# Stepwise mutation of a minibinder against a DUF5615 domain-containing protein

The starting design was a 72-residue minibinder that laid its second helix across the C-terminal region of the target, a bacterial DUF5615 domain-containing protein.

Target sequence: MGRRRYLIDENTTPALGDQLRRRRPALEVVSVGDETAPPKGTCDPDILLWIETHGFTLVTRNRKSMPDHLHRHLGTGHHIPGILTVRPKAPLRGIVEDLLLIWELADANDYRDQIIHIPL

Starting binder sequence: MTIEELTADYNRKMKIAAILYNIFDFLYEKAKKEGDKEGADFFGGLAEYVFVYMDVAFHRHQREHAELEAAQ

Structure prediction before any mutation:
């Protein structure tokens, strides 16, 4: 059973991943555009396929269109470990704390096929 | 385990967590009013921990409930 892994979308500050790794070195986080992650410009449906295939939880600012993309993804028989959407104007510290708490407290399936707004 | 037993256990845990959240949130607000930054950070952190615990427990319960229904 692996620990929860985070994919940060290209529109979220790189500092988020740096803070997560500094606070928890065992926490796996990559950003869109990294060598092991989807390239920048990858569309949301392809991001959902990628996180399903690789077992990642998406962290994104895209609250508007992501529910429709997820609905279509699920409707074709697919699943995801979860999507965490960042609330507008949320301070970085609050985002980091909740991602760390979720990483520590939630099993990999606890947010399956869900969109959760963070900070909680 | 029956669905009734699962739900009763969940409700008990959530009731206890709600009490703890209310205590920590009260102490957080009191620390803020008094200008106690260290206390506010401490109790705010505890309140957030309990809130995340409750959110995780809710989603876990929904999944476990569905799994138990499917097994019947």
């Amino acid at each position: 059973m692996g620990r929860r892994r985070y994919l940060i979308d290209e529109n979220t500050t790189p500092a988020l991943g740096d803070q997560l790794r500094r606070r928890r070195p065992a926490l796996e986080v990559v950003s869109v555009g990294d060598e092991t992650a989807p390239p920048k410009g990858t569309c949301d449906p392809d991001i959902l396929l990628w996180i399903e295939t690789h077992g990642f939880t998406l962290v994104t600012r895209n609250r508007k269109s992501m529910p429709d993309h997820l609905h279509r993804h699920l409707g074709t028989g697919h699943h995801i470990p979860g999507i965490l959407t960042v609330r507008p104007k949320a301070p970085l510290r609050g985002i980091v704390e909740d991602l760390l708490l979720i990483w520590e407290l939630a099993d990999a399936n606890d947010y399956r096929d869900q969109i959760i707004h963070i900070p909680l | 385990m029956t669905i009734e037993e699962l739900t009763a256990d969940y409700n008990r845990k959530m009731k206890i967590a709600a009490i703890l959240y209310n205590i920590f949130d009260f102490l957080y607000e009191k620390a803020k009013k008094e200008g106690d930054k260290e206390g506010a950070d401490f109790f705010g952190g505890l309140a957030e921990y309990v809130f995340v615990y409750m959110d995780v427990a809710f989603h876990r319960h929904q999944r476990e409930h569905a799994e138990l229904e499917a097994a019947q």

Binder residues Tyr49, Phe51, Val52 and Val56 covered a hydrophobic patch formed by target Leu101, Leu105, Ala106 and Leu120. Binder Asp55 and His59 met target Tyr111, while binder Arg60 and Arg63 paired with an acidic loop. At the other end of the interface, binder Glu48 lay near target Asp98.

All structures and binding effects described here were computed, and none was measured experimentally. Each step mutated the best design so far, called the parent, and mutations were carried forward only when predicted binding became stronger.

## Step 1

Mutating binder histidine 59 to tyrosine weakened predicted binding. The histidine had rested against target Tyr111, Gln114 and Ile116, but the variant could not be placed reliably. The larger ring may have been hard to accommodate in this parent.

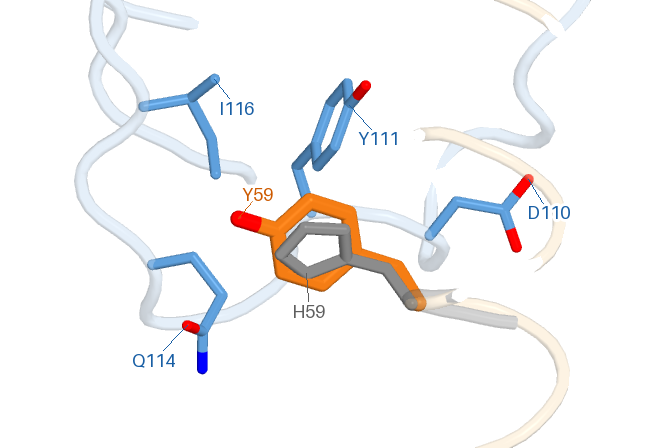
Histidine 59 to tyrosine, overlaid on the parent's pose, with the old side chain gray, the new one orange and target Asp110, Tyr111, Gln114 and Ile116 blue. These views use one predicted model apiece and draw its polar contacts as dashes; the text counts only contacts that most of the models share.

## Step 2

Alanine 18 to asparagine, glutamate 29 to aspartate and histidine 59 to glutamine together left predicted binding about the same. The binder sat differently: on its first helix, previously unengaged positions now brushed target Gln19 (Asn18) and formed a salt bridge with target Arg93 (Asp29). Binder Gln59 traded the histidine's packing for a hydrogen bond to the backbone of target Asn11.

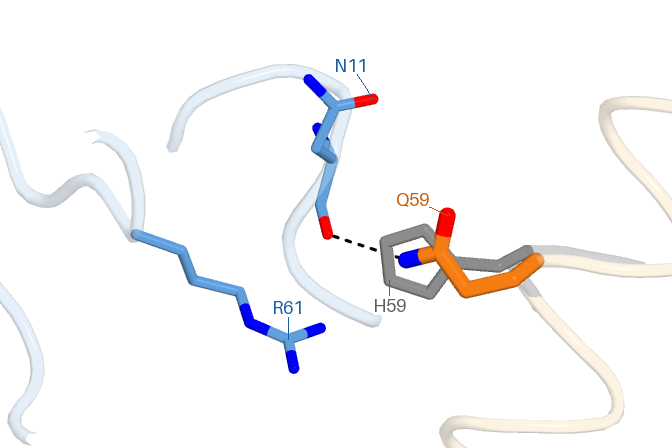
Histidine 59 to glutamine near target Asn11 and Arg61, with the parent overlaid on the new pose.

## Step 3

Changing valine 56 to tyrosine made little difference to predicted binding. The valine had contacted target Leu105, Ala106 and Asp110, whereas the tyrosine found no lasting partner in an altered pose, perhaps because it was too bulky for the original site.

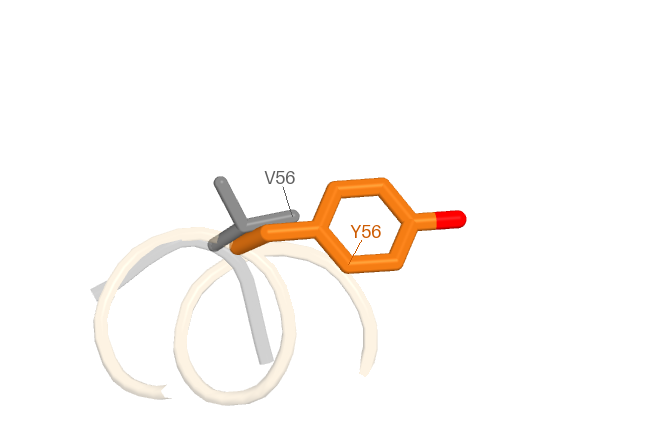
Valine 56 to tyrosine, with the parent overlaid on the new pose and no target residue nearby.

## Step 4

With glutamate 48 to valine, valine 52 to tyrosine and histidine 59 to valine, predicted binding was weaker, and no dependable pose emerged. Binder Val52 had nestled among target Leu101, Leu105 and Leu120, where tyrosine could plausibly cause crowding, although its effect was not isolated.

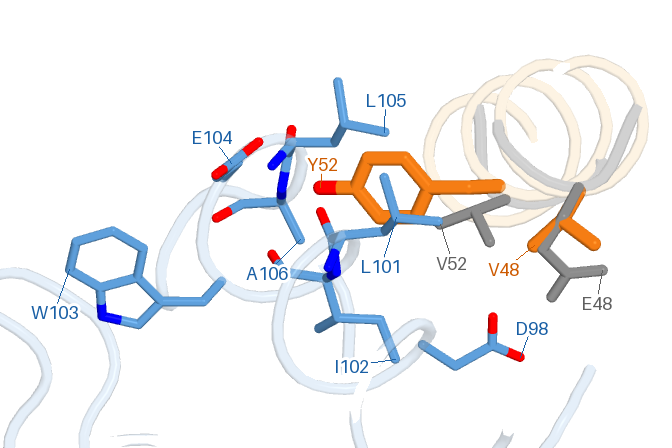
Valine 52 to tyrosine and glutamate 48 to valine, overlaid on the parent's pose near target Asp98, Leu101 and Leu105.

## Step 5

Phenylalanine 51 to tryptophan, valine 52 to leucine and arginine 60 to lysine gave essentially unchanged predicted binding. The binder shifted, and its position 51 left target Leu120 for Thr13 and Leu92. Binder Leu52 and Lys60 kept none of their predecessors' contacts, so even conservative mutations could rearrange the interface.

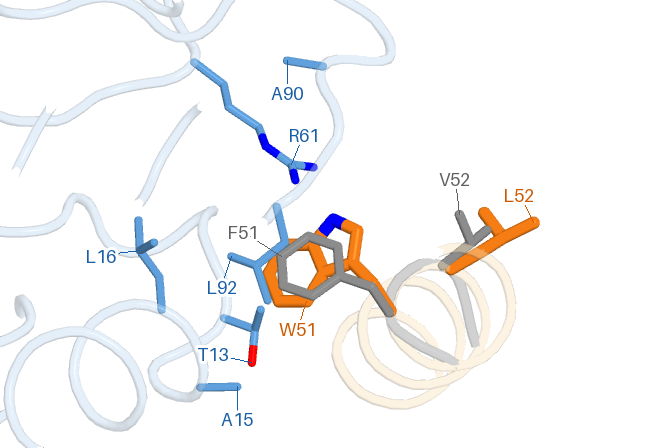
Phenylalanine 51 to tryptophan and valine 52 to leucine, with target Thr13 and Leu92 and the parent overlaid on the new pose.

## Step 6

Combining valine 52 to leucine, aspartate 55 to methionine and histidine 59 to proline weakened predicted binding and left the placement uncertain. Methionine could not replace the aspartate's hydrogen bond to target Tyr111, and proline tends to disrupt helices; either may have contributed.

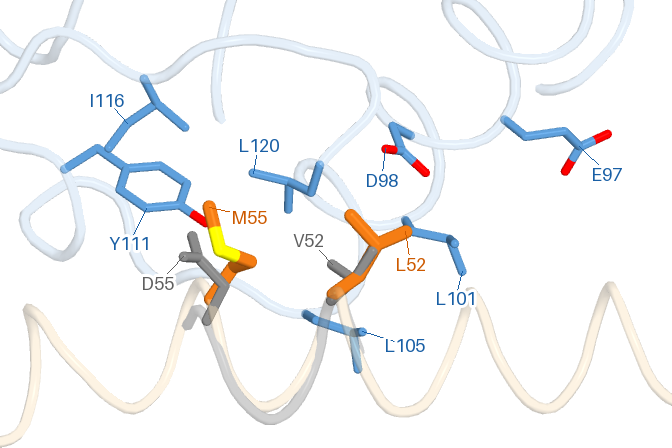
Aspartate 55 to methionine and valine 52 to leucine, overlaid on the parent's pose near target Leu101, Tyr111 and Leu120.

## Step 7

Histidine 59 to phenylalanine led to weaker predicted binding, without a well-defined pose. An aromatic ring alone apparently could not stand in for the smaller, polar histidine beside target Tyr111 and Gln114 in this parent.

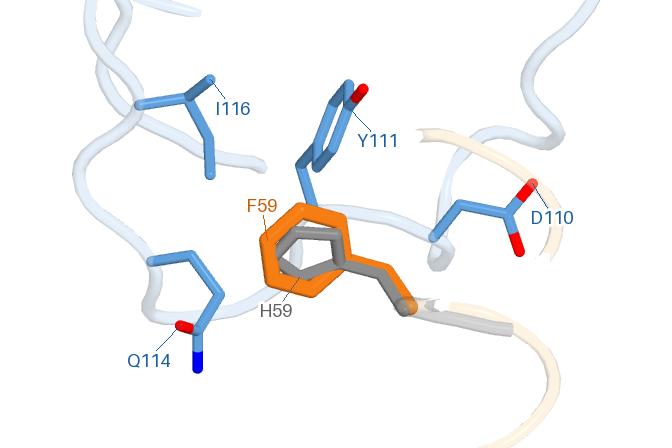
Histidine 59 to phenylalanine, overlaid on the parent's pose near target Tyr111, Gln114 and Ile116.

## Step 8

After mutation of histidine 59 to valine, predicted binding was weaker and the binder's position was unresolved. Short, branched valine may have failed to reach target Tyr111, Gln114 and Ile116, suggesting that excess bulk was not the only difficulty here.

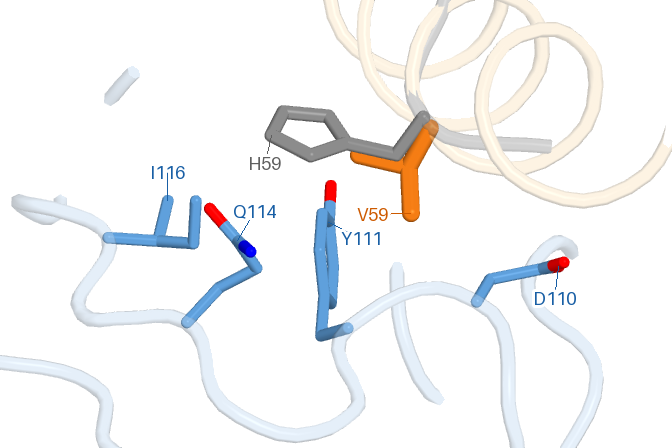
Histidine 59 to valine, overlaid on the parent's pose near target Tyr111, Gln114 and Ile116.

## Step 9

Glutamate 48 to methionine, phenylalanine 51 to tryptophan and arginine 60 to glutamine produced weaker predicted binding and no trustworthy pose. Neutral glutamine could not preserve the arginine's salt bridges with target Asp107 and Asp110, which was one possible cause.

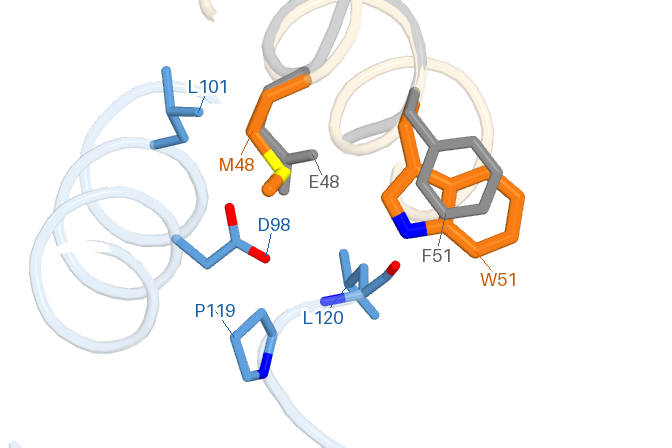
Phenylalanine 51 to tryptophan and glutamate 48 to methionine, overlaid on the parent's pose near target Asp98 and Leu120.

## Step 10

A variant carrying glutamate 48 to tyrosine, tyrosine 49 to phenylalanine and histidine 59 to glutamine was predicted to bind more weakly. It shed a negative charge near target Asp98 but altered side chains that had met target Leu105 and Tyr111. Its pose was too uncertain to explain the loss.

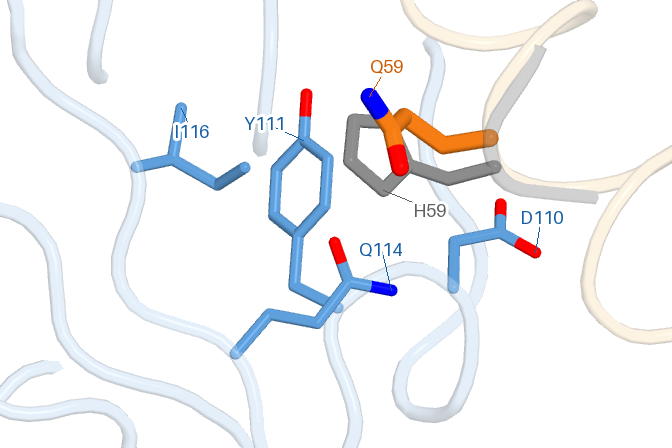
Histidine 59 to glutamine near target Tyr111, Gln114 and Ile116.

## Step 11

Tyrosine 49 to valine, tyrosine 53 to tryptophan and aspartate 55 to methionine jointly weakened predicted binding, leaving no clear placement. Binder Tyr49 had leaned on target Leu105, which binder Tyr53 only grazed. Poorer coverage of that leucine, or loss of the hydrogen bond to target Tyr111, may have mattered.

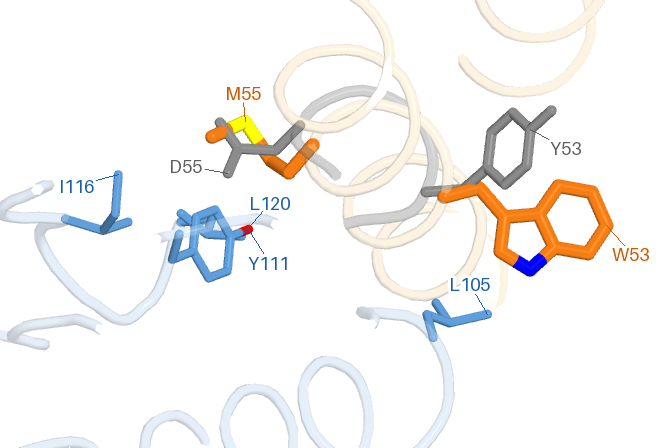
Aspartate 55 to methionine and tyrosine 53 to tryptophan, overlaid on the parent's pose near target Leu105 and Tyr111.

## Step 12

When phenylalanine 51 to tyrosine, valine 52 to isoleucine and histidine 59 to phenylalanine were combined, predicted binding weakened. Whether the packing on the target's leucines survived could not be established. Binder Phe59 had been unfavorable alone, so the other two mutations were not necessarily harmful.

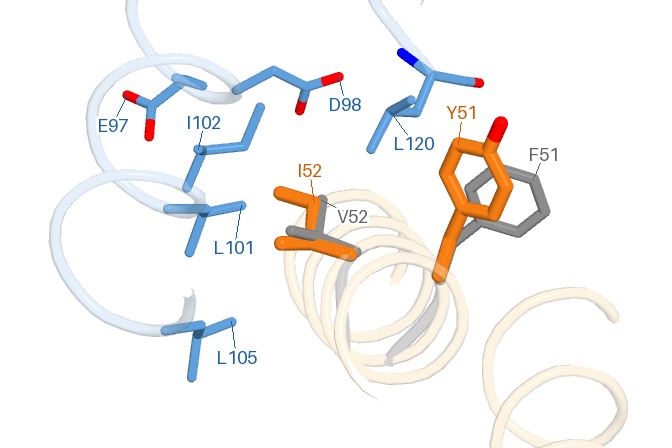
Phenylalanine 51 to tyrosine and valine 52 to isoleucine, overlaid on the parent's pose near target Leu101, Leu105 and Leu120.

## Step 13

Mutating aspartate 55 to asparagine made predicted binding far stronger, and this variant became the parent. Binder Asn55 kept the hydrogen bond to target Tyr111 and the packing against Leu120, while binder His59 lost contact with target Gln114. The contacts alone did not explain the gain. Probably the amide avoided the cost of holding a negative charge against a hydrophobic and acidic surface while, unlike methionine, preserving the hydrogen bond.

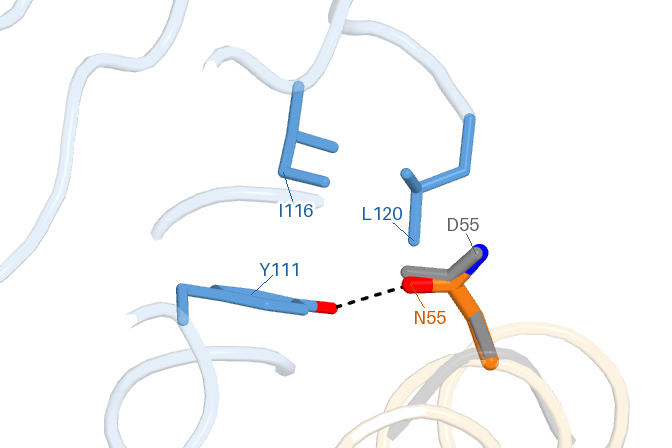
Aspartate 55 to asparagine near target Tyr111, Ile116 and Leu120.

## Step 14

Tyrosine 53 to leucine resulted in far weaker predicted binding and no reliable pose. The tyrosine had only skimmed target Leu105, so its direct contacts did not account for so large a loss.

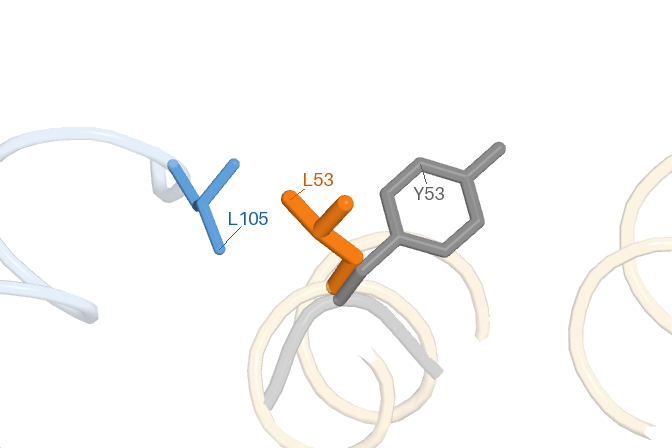
Tyrosine 53 to leucine, overlaid on the parent's pose near target Leu105.

## Step 15

With glutamate 48 to aspartate, arginine 60 to tyrosine and arginine 63 to leucine, predicted binding was much weaker and the complex poorly defined. Both arginines had formed salt bridges with target Asp110, and they had hydrogen-bonded to the target backbone at Leu105 and Asn109, respectively. Removing them while keeping an acid near target Asp98 was a likely cause.

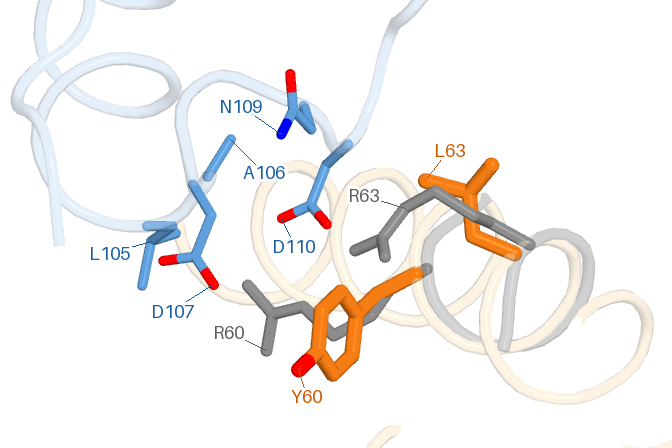
Arginine 60 to tyrosine and arginine 63 to leucine, overlaid on the parent's pose near target Leu105, Asn109 and Asp110.

## Step 16

Glutamate 48 to arginine, phenylalanine 51 to tyrosine and glutamate 69 to lysine greatly strengthened predicted binding, and all three were carried forward. Where the glutamate had faced a like charge, binder Arg48 formed a salt bridge with target Asp98. It also stayed against target Leu101 and added a hydrogen bond to the backbone of Leu120. Binder Tyr51 covered target Leu120 as phenylalanine had, and position 69 remained outside the interface. The charge reversal at 48 was the most plausible contributor, but it was never tested alone.

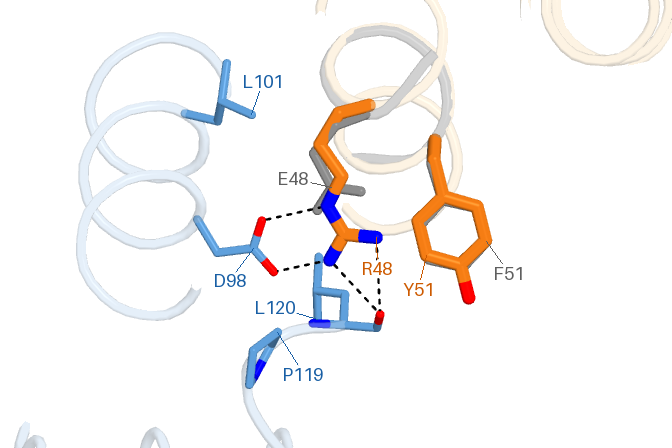
Glutamate 48 to arginine and phenylalanine 51 to tyrosine near target Asp98, Leu101, Pro119 and Leu120.

## Step 17

Tyrosine 51 to valine, tyrosine 53 to valine and histidine 59 to tyrosine left predicted binding comparable, so the parent was retained. Binder Val51 still met target Leu120, Val53 grazed target Leu105, and Tyr59 reached target Gln114 as well as Tyr111 and Ile116. Binder Arg60 regained its salt bridge with target Asp107, while binder Tyr49 and Val56 lost contact with target Leu101 and Leu105, respectively. The contrast with steps 1 and 14 suggested that tolerance at positions 59 and 53 could depend on the surrounding sequence.

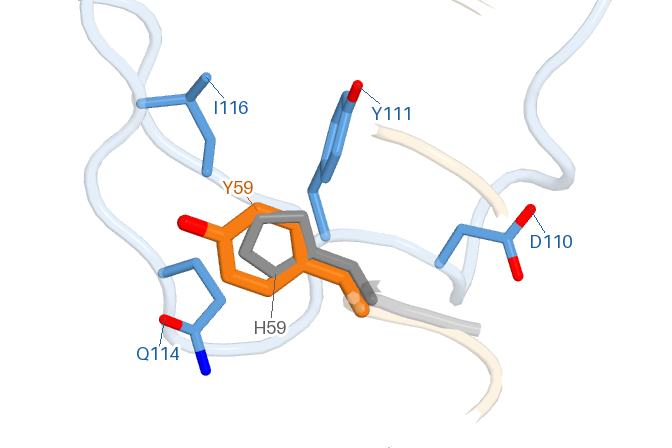
Histidine 59 to tyrosine near target Tyr111, Gln114 and Ile116.

## Step 18

Changing aspartate 41 to glutamate had no appreciable effect on predicted binding, and the mutation was not kept. The longer side chain reached target Arg93, whereas the aspartate had lacked a consistent partner. Competition from water may have limited the value of this peripheral salt bridge.

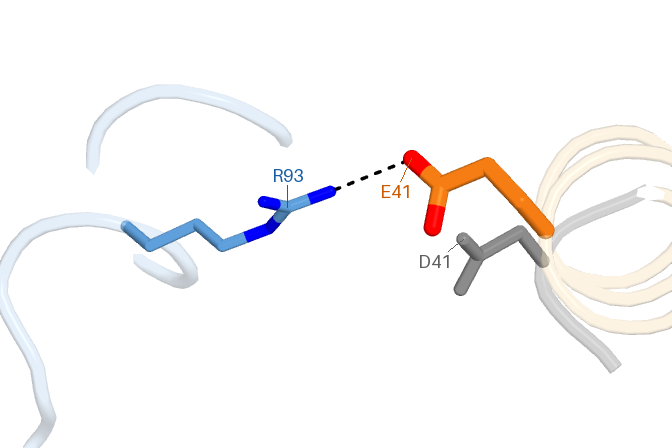
Aspartate 41 to glutamate near target Arg93.

## The final design and the target's preferences

The best design came from step 16 and carried glutamate 48 to arginine, phenylalanine 51 to tyrosine, aspartate 55 to asparagine and glutamate 69 to lysine. Its predicted binding was far stronger than that of the starting design, and its interface was modeled with confidence.

Final binder sequence: MTIEELTADYNRKMKIAAILYNIFDFLYEKAKKEGDKEGADFFGGLARYVYVYMNVAFHRHQREHAELKAAQ

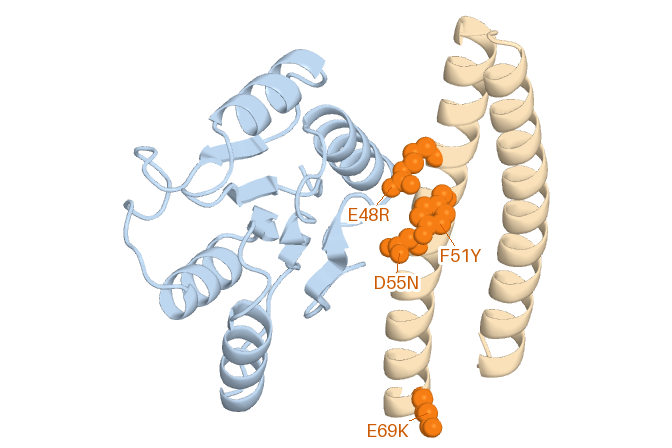
The final complex, with the target pale blue, the binder pale orange and side chains that differ from the start as orange spheres.

The predictions favored a helix with a compact hydrophobic center and positive charge on either side. Binder Val52 and Val56, flanked by Tyr49 and Tyr51, covered the target's leucine-rich patch. Binder Arg48 complemented target Asp98, while binder Arg60 and Arg63 engaged target Asp110 and nearby backbone. The clearest single preference was for a neutral hydrogen-bonding side chain, asparagine, at binder position 55 beside target Tyr111. Histidine at binder position 59 suited target Tyr111 and Ile116, with tyrosine tolerated only in a later combination.

The models argued against acidic residues at binder positions 48 and 55, against leucine at 53 and, less directly, against a bulky ring at 52 or removal of the arginines. Extra contacts at the rim or in a different pose brought no predicted gain; the largest gains accompanied better charge matching within the existing interface.